An arginine on a helix of the death domain of human Ankyrin-2 sits at the heart of the site considered here, held between aromatic and polar side chains of an antibody Fv.

The target sequence is: IEERLAYIADHLGFSWTELARELDFTEEQIHQIRIENPNSLQDQSHALLKYWLERDGKHATDTNLVECLTKINRMDIVHLMETNT

The starting design is: VH: QVQLVQSGAEVKKPGASVKVSCKASGYNANGSNINWVRQAPGQGLEWMGWIFLPLGQTDYAQKVQGRVTMTADTSTSTAYMDLRSLRSDDTAVYYCARPPPDDFIGGLAVWGQGTTVTVSS VL: DIVMTQTPLSLSVTPGQPASISCKSSQSLVEDDGNSRFYWYLQKPGQPPQLLIYEASNRFSGVPDRFSGSGSGTDFTLKISRVEAEDVGIYYCMQDFNLRPTFGQGTKVEIK

The predicted pose of the binder on its target:
């Protein structure tokens, strides 16, 4: 599961902040992730998904992630998830 | 393999504040939400909120919104619950609780021993 | 908030006899993965609550097999096939759908 999240994080780019808002992270938490990972969008994206899994545990589901990615217009990532299961 | 140890009993007057601590130790001590649940004498369990230790994000029950502040110190793996403007009906045992370290179970498997807070004039 | 309603609120059982506790939620607790975000706890006298059943039907580690959970969606049941003296206490159902837990009122189980 962590390997799959790392794959998704590699494709998020600038969209990680939009995803964070859909996953109910506040602007304060988004800012904190930036400060902790100042040099890389990839590191920021990895940190977001790691924190999401830690915060939500069993509630952090693939279905929820697919819904959020769809809302931010990243169906390309959703299709990649489906071909890499 | 994670344990939660809480601070000792408190006696307070109406209008005062109380701050209860919950120290986590063991495997993955910082890696989850710490939930606060209280139980008034002879009554059921009431969830008060949680704090996500790594980022300090909180979510509070509506009944205590505005009177509670939950904070964390990740260097000591300690969560704090500060309840202000105390009333006599805040008299309760206050528990901290968390999910088990290996996440796939969910729920509240690990509980602190409880902290008795008595509010009386 | 999701309201959890337990019945009965009190239960007096002859040792060795079965017991059954019902809990109903005000909305479905089924998450996207098909599992119900539903739990049973036992609080023995003078102790914090302890987890018995997770995701409606799975026994937590160390819980005797005389405890069983069933149900999905909004209607859930805890059964004790043969009540023993050590099973005395207050049983609570809980849900954590949307990470906002709520508990039932509790069911006090006593031995006759």

All structures and outcomes below are computed predictions, plausible but never checked by measurement. Residues are numbered sequentially along each chain, not by an antibody scheme. Binder residues are marked heavy or light, and the others belong to the target. Each round edits the working design, the best so far, which at first is the starting design.

Round 1. Light Glu31 hydrogen-bonds to target His59. Should light glutamate 31 to aspartate go into affinity maturation?

Result: Optional; predicted binding seems unaffected, and the edit is not kept. The shorter side chain only grazes Lys58, and light Arg37 stops resting against His59. Light Asp33 now meets Thr61, which may offset these losses.

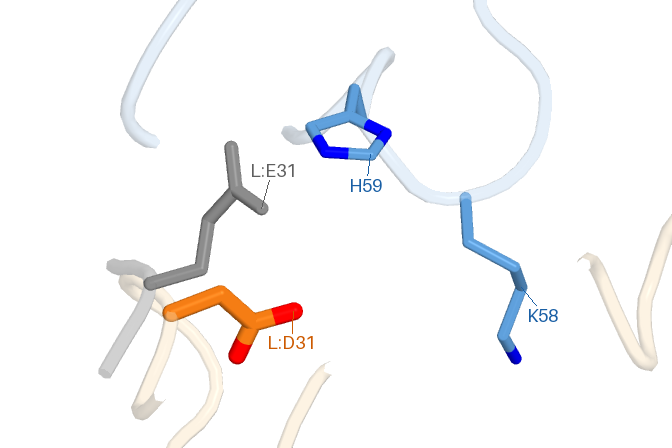
Light glutamate 31 to aspartate, with the old side chain gray, the new one orange, and target Lys58 and His59 blue. Throughout, dashed lines are the polar contacts of just the one model drawn; the text follows the consensus of the predictions, so the two can differ.

Round 2. Heavy Leu55 nestles among target Phe25, Gln29, Gln32 and Tyr51, while light Asp32 touches Thr63 near Glu67. In the model, do heavy leucine 55 to valine and light aspartate 32 to leucine tighten or loosen the complex?

Result: They loosen the modelled complex and are dropped. The antibody docks differently, and neither new residue holds a contact. Valine may be too short for the leucine's niche, though the two edits cannot be separated here.

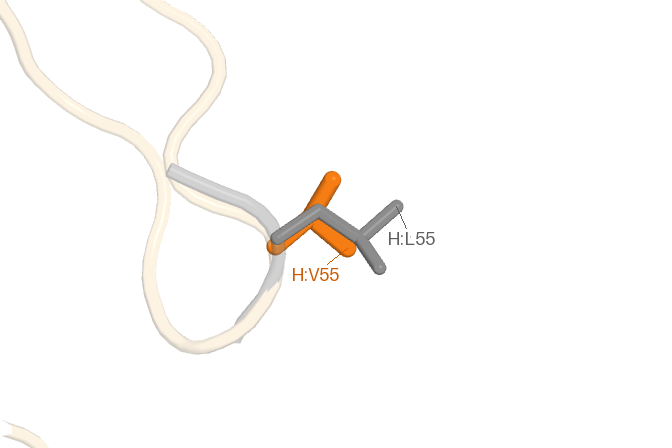
Heavy leucine 55 to valine, with the old binder laid onto the new pose.

Round 3. Heavy Phe52 lies against target Tyr51, Glu54 and Arg55. If the heavy phenylalanine 52 to valine variant were built, would it beat the working design?

Result: Probably not; it is predicted to fall short, so phenylalanine stays. The pose changes and valine finds no lasting partner. A small branched side chain probably cannot cover this helix face as a broad ring does.

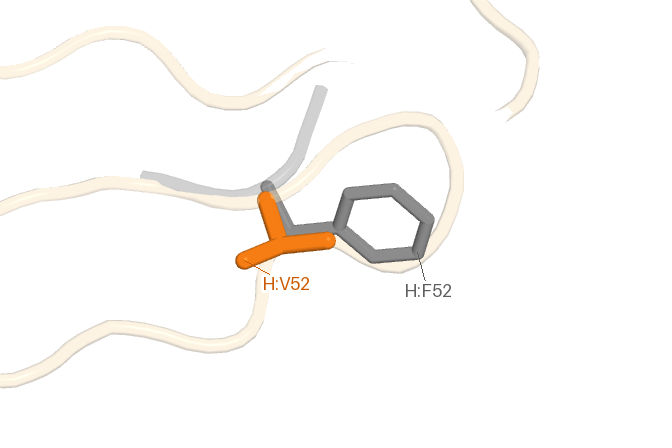
Heavy phenylalanine 52 to valine, with the old binder superimposed on the new pose.

Round 4. Light Leu99 rests against target Asp56 and His59. Should light leucine 99 to tyrosine go into affinity maturation?

Result: No; it seems to undermine predicted binding severely. The model cannot place the antibody reliably, so there are no new contacts to interpret. The bulkier ring may simply not fit.

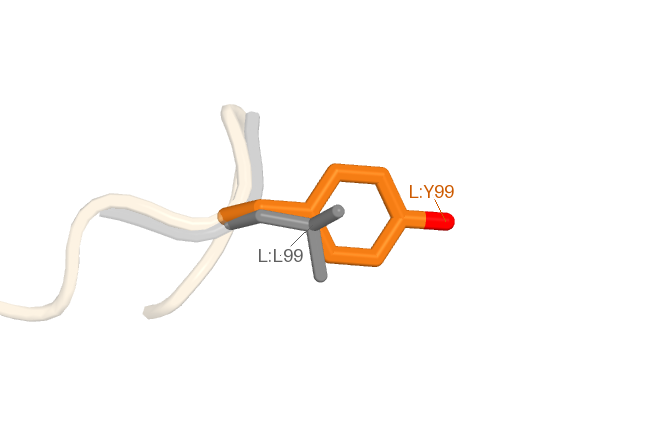
Light leucine 99 to tyrosine, with the old binder overlaid on the new pose.

Round 5. Heavy Leu55 fills its niche by target Phe25 and Tyr51, while light Arg37 hydrogen-bonds to the Lys58 backbone and leans on His59. Do heavy leucine 55 to tryptophan and light arginine 37 to isoleucine tighten or loosen the modelled complex?

Result: They loosen it greatly in the prediction, and both are discarded. No dependable pose emerges. Tryptophan may crowd the niche and isoleucine cannot make the arginine's hydrogen bond, but either edit could be responsible.

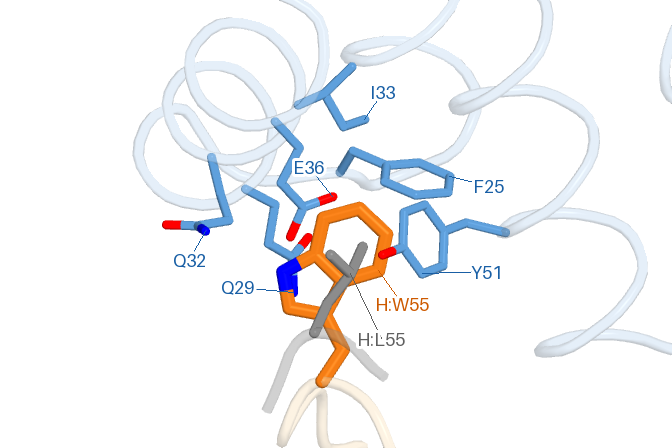
Heavy leucine 55 to tryptophan, with target Phe25, Gln29, Gln32, Ile33, Glu36 and Tyr51.

Round 6. Heavy Leu55 touches polar Gln29 and Gln32 on the target as well as aromatic rings. Would a variant with heavy leucine 55 to glutamine outdo the working design?

Result: Probably not; they are predicted to be about even, and leucine stays. The antibody sits differently and glutamine has no stable contact, so the tie does not show that it can do the leucine's job.

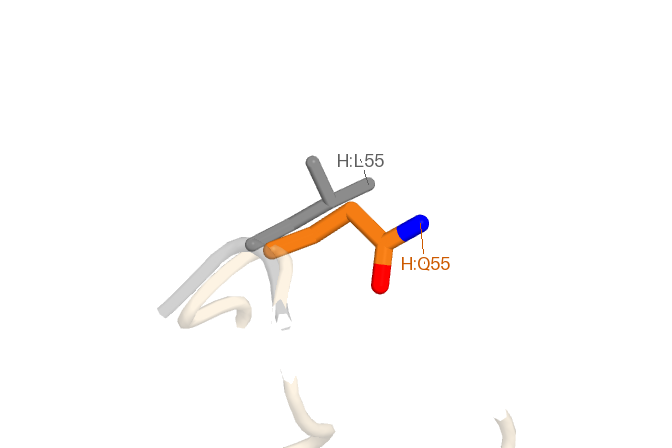
Heavy leucine 55 to glutamine, with the old binder laid onto the new pose.

Round 7. Heavy Phe52 covers target Tyr51, Glu54 and Arg55, and light Asn98 just brushes His59. Do heavy phenylalanine 52 to arginine and light asparagine 98 to leucine belong in affinity maturation?

Result: Optional; computed binding is much the same, and neither is kept. The pose changes, with neither residue consistently touching the target. The contacts do not explain why losing the ring is tolerated here but not in round 3.

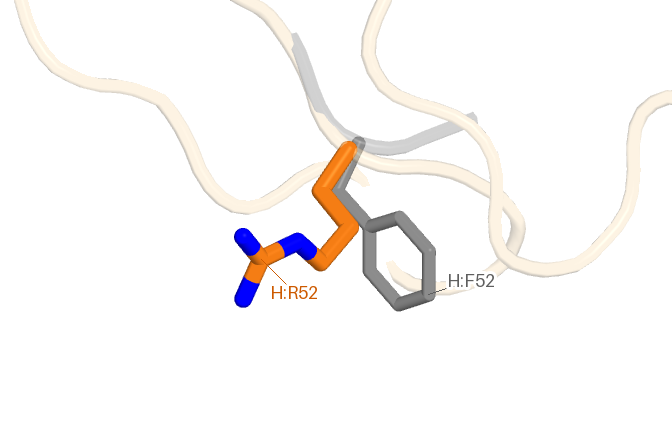
Heavy phenylalanine 52 to arginine, with the old binder superimposed on the new pose.

Round 8. Heavy Pro54 sits against target Tyr51, and the backbone of heavy Phe104 hydrogen-bonds to Lys58. Do heavy proline 54 to asparagine and heavy phenylalanine 104 to aspartate tighten or loosen the complex?

Result: They loosen the modelled complex and are set aside. Both positions disengage in an altered pose. Losing proline's rigidity or phenylalanine's bulk could reshape a loop, but neither effect is isolated.

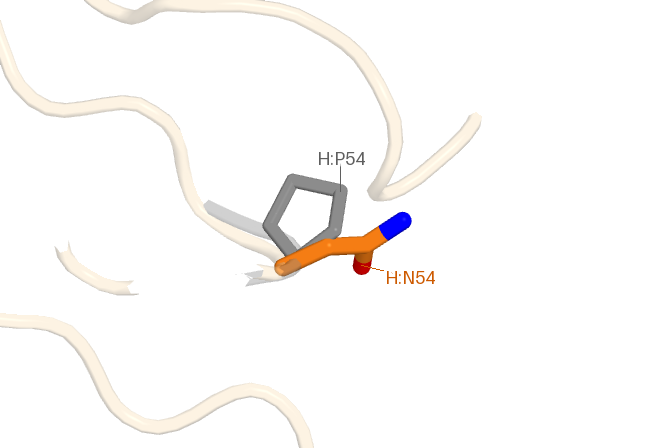
Heavy proline 54 to asparagine, with the old binder overlaid on the new pose.

Round 9. Heavy Gln57 touches target Gln29 and hydrogen-bonds to Arg55 and the Asp24 backbone, while light Asp32 meets Thr63 near Glu67. Would heavy glutamine 57 to aspartate with light aspartate 32 to tyrosine beat the working design?

Result: Probably not; the prediction puts them level, and the working design stands. The antibody adopts another pose, where neither new side chain has a settled partner. The contacts leave this tie unexplained.

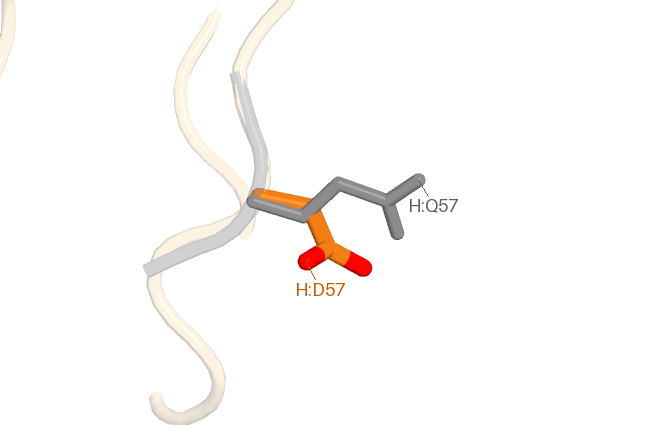
Heavy glutamine 57 to aspartate, with the old binder laid onto the new pose.

Round 10. Light Asp32 touches target Thr63, close to the similarly charged Glu67, and light Phe97 skims His59. Should light aspartate 32 to leucine and light phenylalanine 97 to asparagine go into affinity maturation?

Result: Yes; they seem to boost predicted binding, and both enter the working design. Leucine keeps the Thr63 contact, asparagine makes no lasting one, and light Arg37 and light Asp96 gain hydrogen bonds to His59. Relief of repulsion from Glu67 is a plausible cause, though the credit belongs to the pair. The same leucine appears in round 2, which casts suspicion on the valine there.

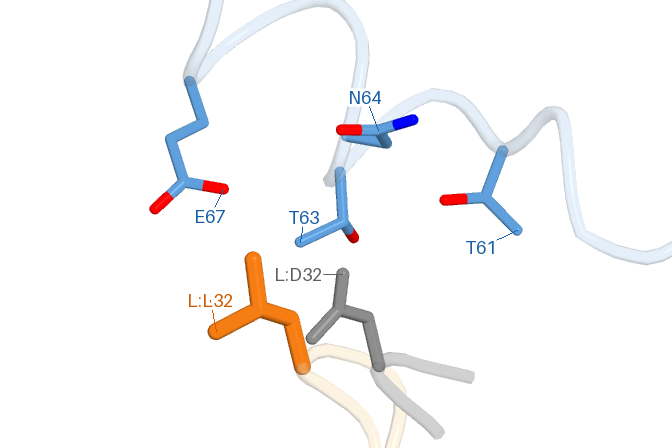
Light aspartate 32 to leucine, with target Thr61, Thr63, Asn64 and Glu67.

Round 11. Heavy Gly31 hardly reaches target Glu54, and light Leu99 lies against Asp56 and His59. Do heavy glycine 31 to histidine and light leucine 99 to histidine tighten or loosen the complex?

Result: They loosen it in the model and are not kept. Heavy His31 touches and hydrogen-bonds to Glu54, while light His99 bonds to the Arg55 backbone and touches His59. Heavy Gln57 gains packing against Arg55, and heavy Phe104 against Leu53 and Gly57. However, the His59 bonds gained in round 10 vanish, as does one from the heavy Leu55 backbone to Gln29. The new contacts may not repay those losses or the cost of burying polar groups.

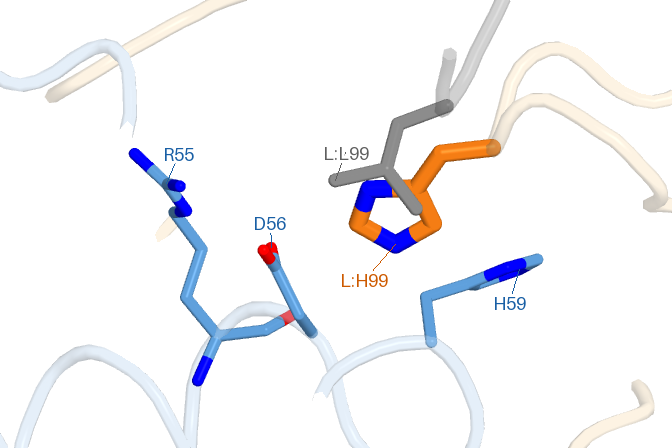
Light leucine 99 to histidine, with target Arg55, Asp56 and His59.

Round 12. Heavy Leu55 now contacts target Phe25, Gln29, Gln32, Ile33 and Tyr51, with its backbone bonded to Gln29. Built on this background, would heavy leucine 55 to glutamine beat the working design?

Result: Probably not; it is predicted to fall far short, and leucine remains. No trustworthy pose is found. The same edit is neutral in round 6, so its cost seems to depend on context, perhaps because leucine is now better seated.

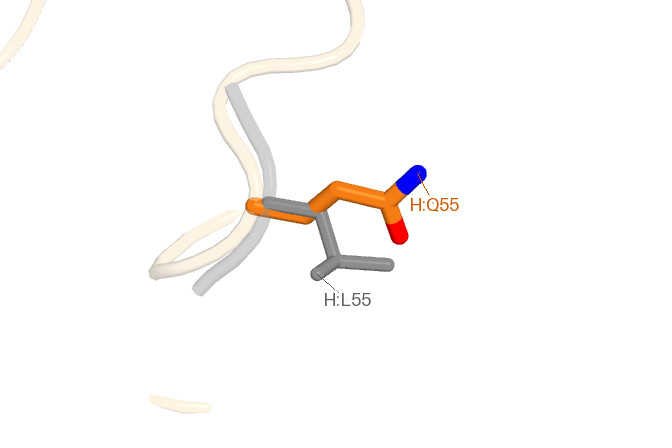
Heavy leucine 55 to glutamine, with the old binder superimposed on the new pose.

Round 13. Light Leu32 rests on target Thr63. Should light leucine 32 to serine go into affinity maturation?

Result: Yes; it seems to lift predicted binding slightly and is carried forward. Serine still touches Thr63, so a large hydrophobic group appears unnecessary. A small, neutral, polar one may suit these polar surroundings a little better.

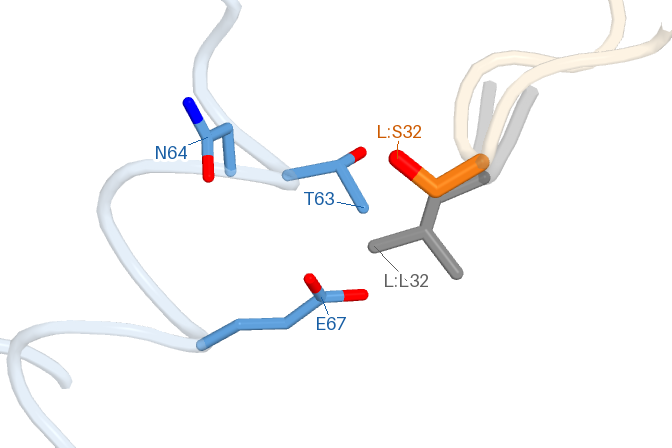
Light leucine 32 to serine, with target Thr63, Asn64 and Glu67.

Round 14. Light Arg37 touches and hydrogen-bonds to target His59, while light Asn97 has no regular partner. Do light arginine 37 to phenylalanine and light asparagine 97 to phenylalanine tighten or loosen the complex?

Result: They tighten the modelled complex, and both join the working design. Light Phe37 lies against Lys58 and His59, the backbone of the restored light Phe97 bonds to His59, and that of light Ser36 bonds to Lys58. A ring probably offers these target residues a flat surface without putting positive charge beside the lysine, although each edit's share is unknown.

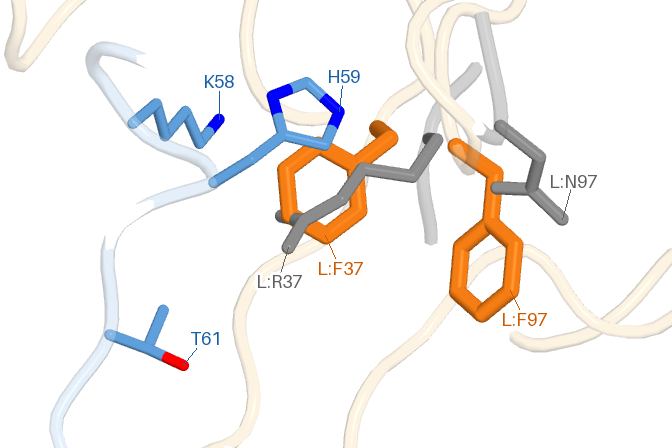
Light arginine 37 to phenylalanine and light asparagine 97 to phenylalanine, with target Lys58, His59 and Thr61.

Round 15. Light Leu99 still sits against target Asp56 and His59. If built, would the light leucine 99 to glycine variant beat the working design?

Result: Probably not; it is expected to bind less well and is dropped. Glycine only grazes His59, and the heavy Leu55 backbone loses its bond to Gln29. Removing the side chain likely leaves a gap and may unsettle the heavy chain too.

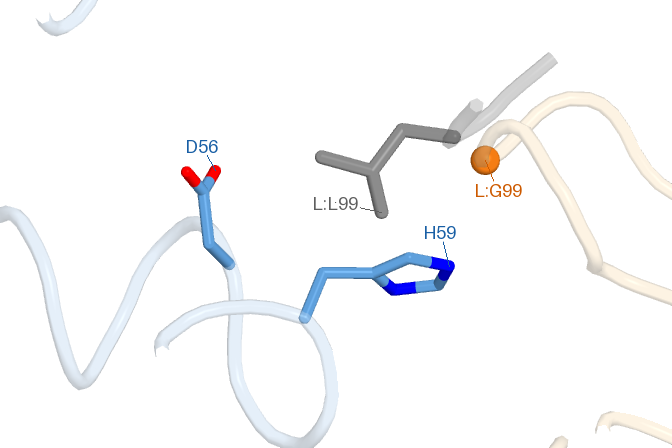
Light leucine 99 to glycine, with target Asp56 and His59.

Round 16. Heavy Asp102 has no persistent contact with the target, whereas light Leu99 meets Asp56 and His59. Should heavy aspartate 102 to glycine and light leucine 99 to glycine go into affinity maturation?

Result: No; predicted binding drops sharply, and neither is kept. Light Gly99 again scarcely reaches His59 and the heavy Leu55 bond to Gln29 is lost, though heavy Gln57 gains packing against Arg55 and heavy Phe104 against Leu53 and Gly57. The steeper fall than in round 15 suggests that heavy Asp102 matters indirectly, perhaps by shaping its loop.

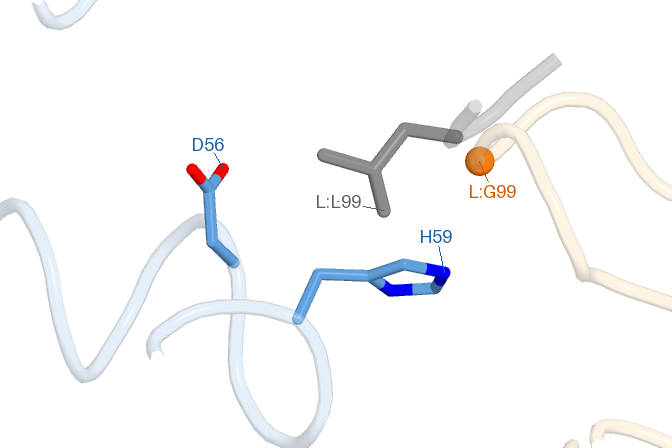
Light leucine 99 to glycine, drawn beside target Asp56 and His59.

Round 17. Light Glu31 now only brushes target Thr61. Does light glutamate 31 to aspartate tighten or loosen this complex?

Result: It tightens the modelled complex slightly and is kept. Aspartate holds no contact itself, but light Asp33 gains a hydrogen bond to Thr63. Unlike in round 1, the glutamate has no His59 bond to give up, which may let a small indirect benefit show.

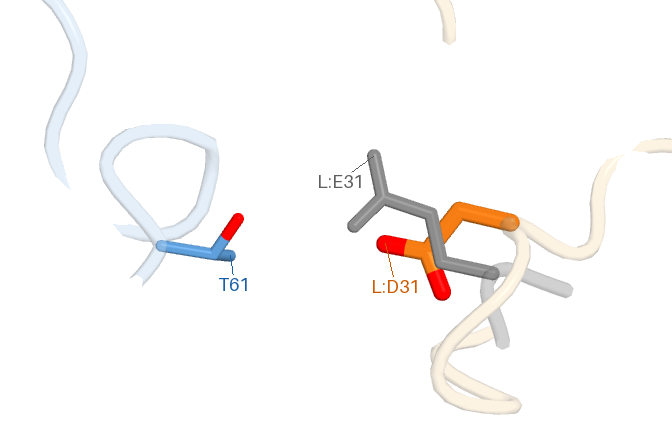
Light glutamate 31 to aspartate, with target Thr61.

The best design overall is the one from round 17: VH: QVQLVQSGAEVKKPGASVKVSCKASGYNANGSNINWVRQAPGQGLEWMGWIFLPLGQTDYAQKVQGRVTMTADTSTSTAYMDLRSLRSDDTAVYYCARPPPDDFIGGLAVWGQGTTVTVSS VL: DIVMTQTPLSLSVTPGQPASISCKSSQSLVDSDGNSFFYWYLQKPGQPPQLLIYEASNRFSGVPDRFSGSGSGTDFTLKISRVEAEDVGIYYCMQDFNLRPTFGQGTKVEIK

It differs from the start by light glutamate 31 to aspartate, light aspartate 32 to serine and light arginine 37 to phenylalanine. It is predicted to bind far better, with a confidently modelled interface.

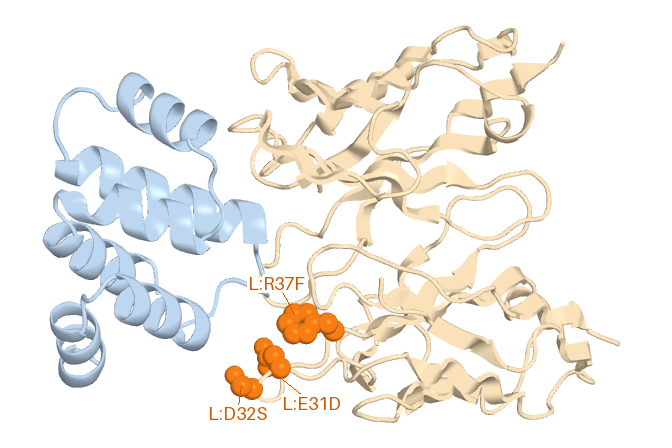
The whole final complex, with the target pale blue, the binder pale orange and the side chains that differ from the start as orange spheres.

Along the target's helices, the predictions favor aromatic heavy Trp50 and heavy Phe52 against Arg55, heavy Pro54 against Tyr51, and a medium-sized hydrophobic side chain, heavy Leu55, beside Phe25 and Ile33. The amides of heavy Asn33 and heavy Gln57 supply hydrogen bonds to Arg55.

Around the target loop bearing Lys58 and His59, they favor a ring at light 37, leucine at light 99 and a salt bridge from light Glu55 to Lys58, supported by backbone hydrogen bonds from heavy Asp103, light Ser36, light Asp96 and light Phe97. Near Thr63 and Glu67, they lean toward a small uncharged residue at light 32 and, slightly, the shorter acid at light 31.

The predictions discourage like charges beside Glu67 or Lys58, glycine or a ring at light 99, and valine at heavy 52. They also argue against replacing heavy Leu55 and, at least alongside glycine at light 99, against glycine at heavy 102.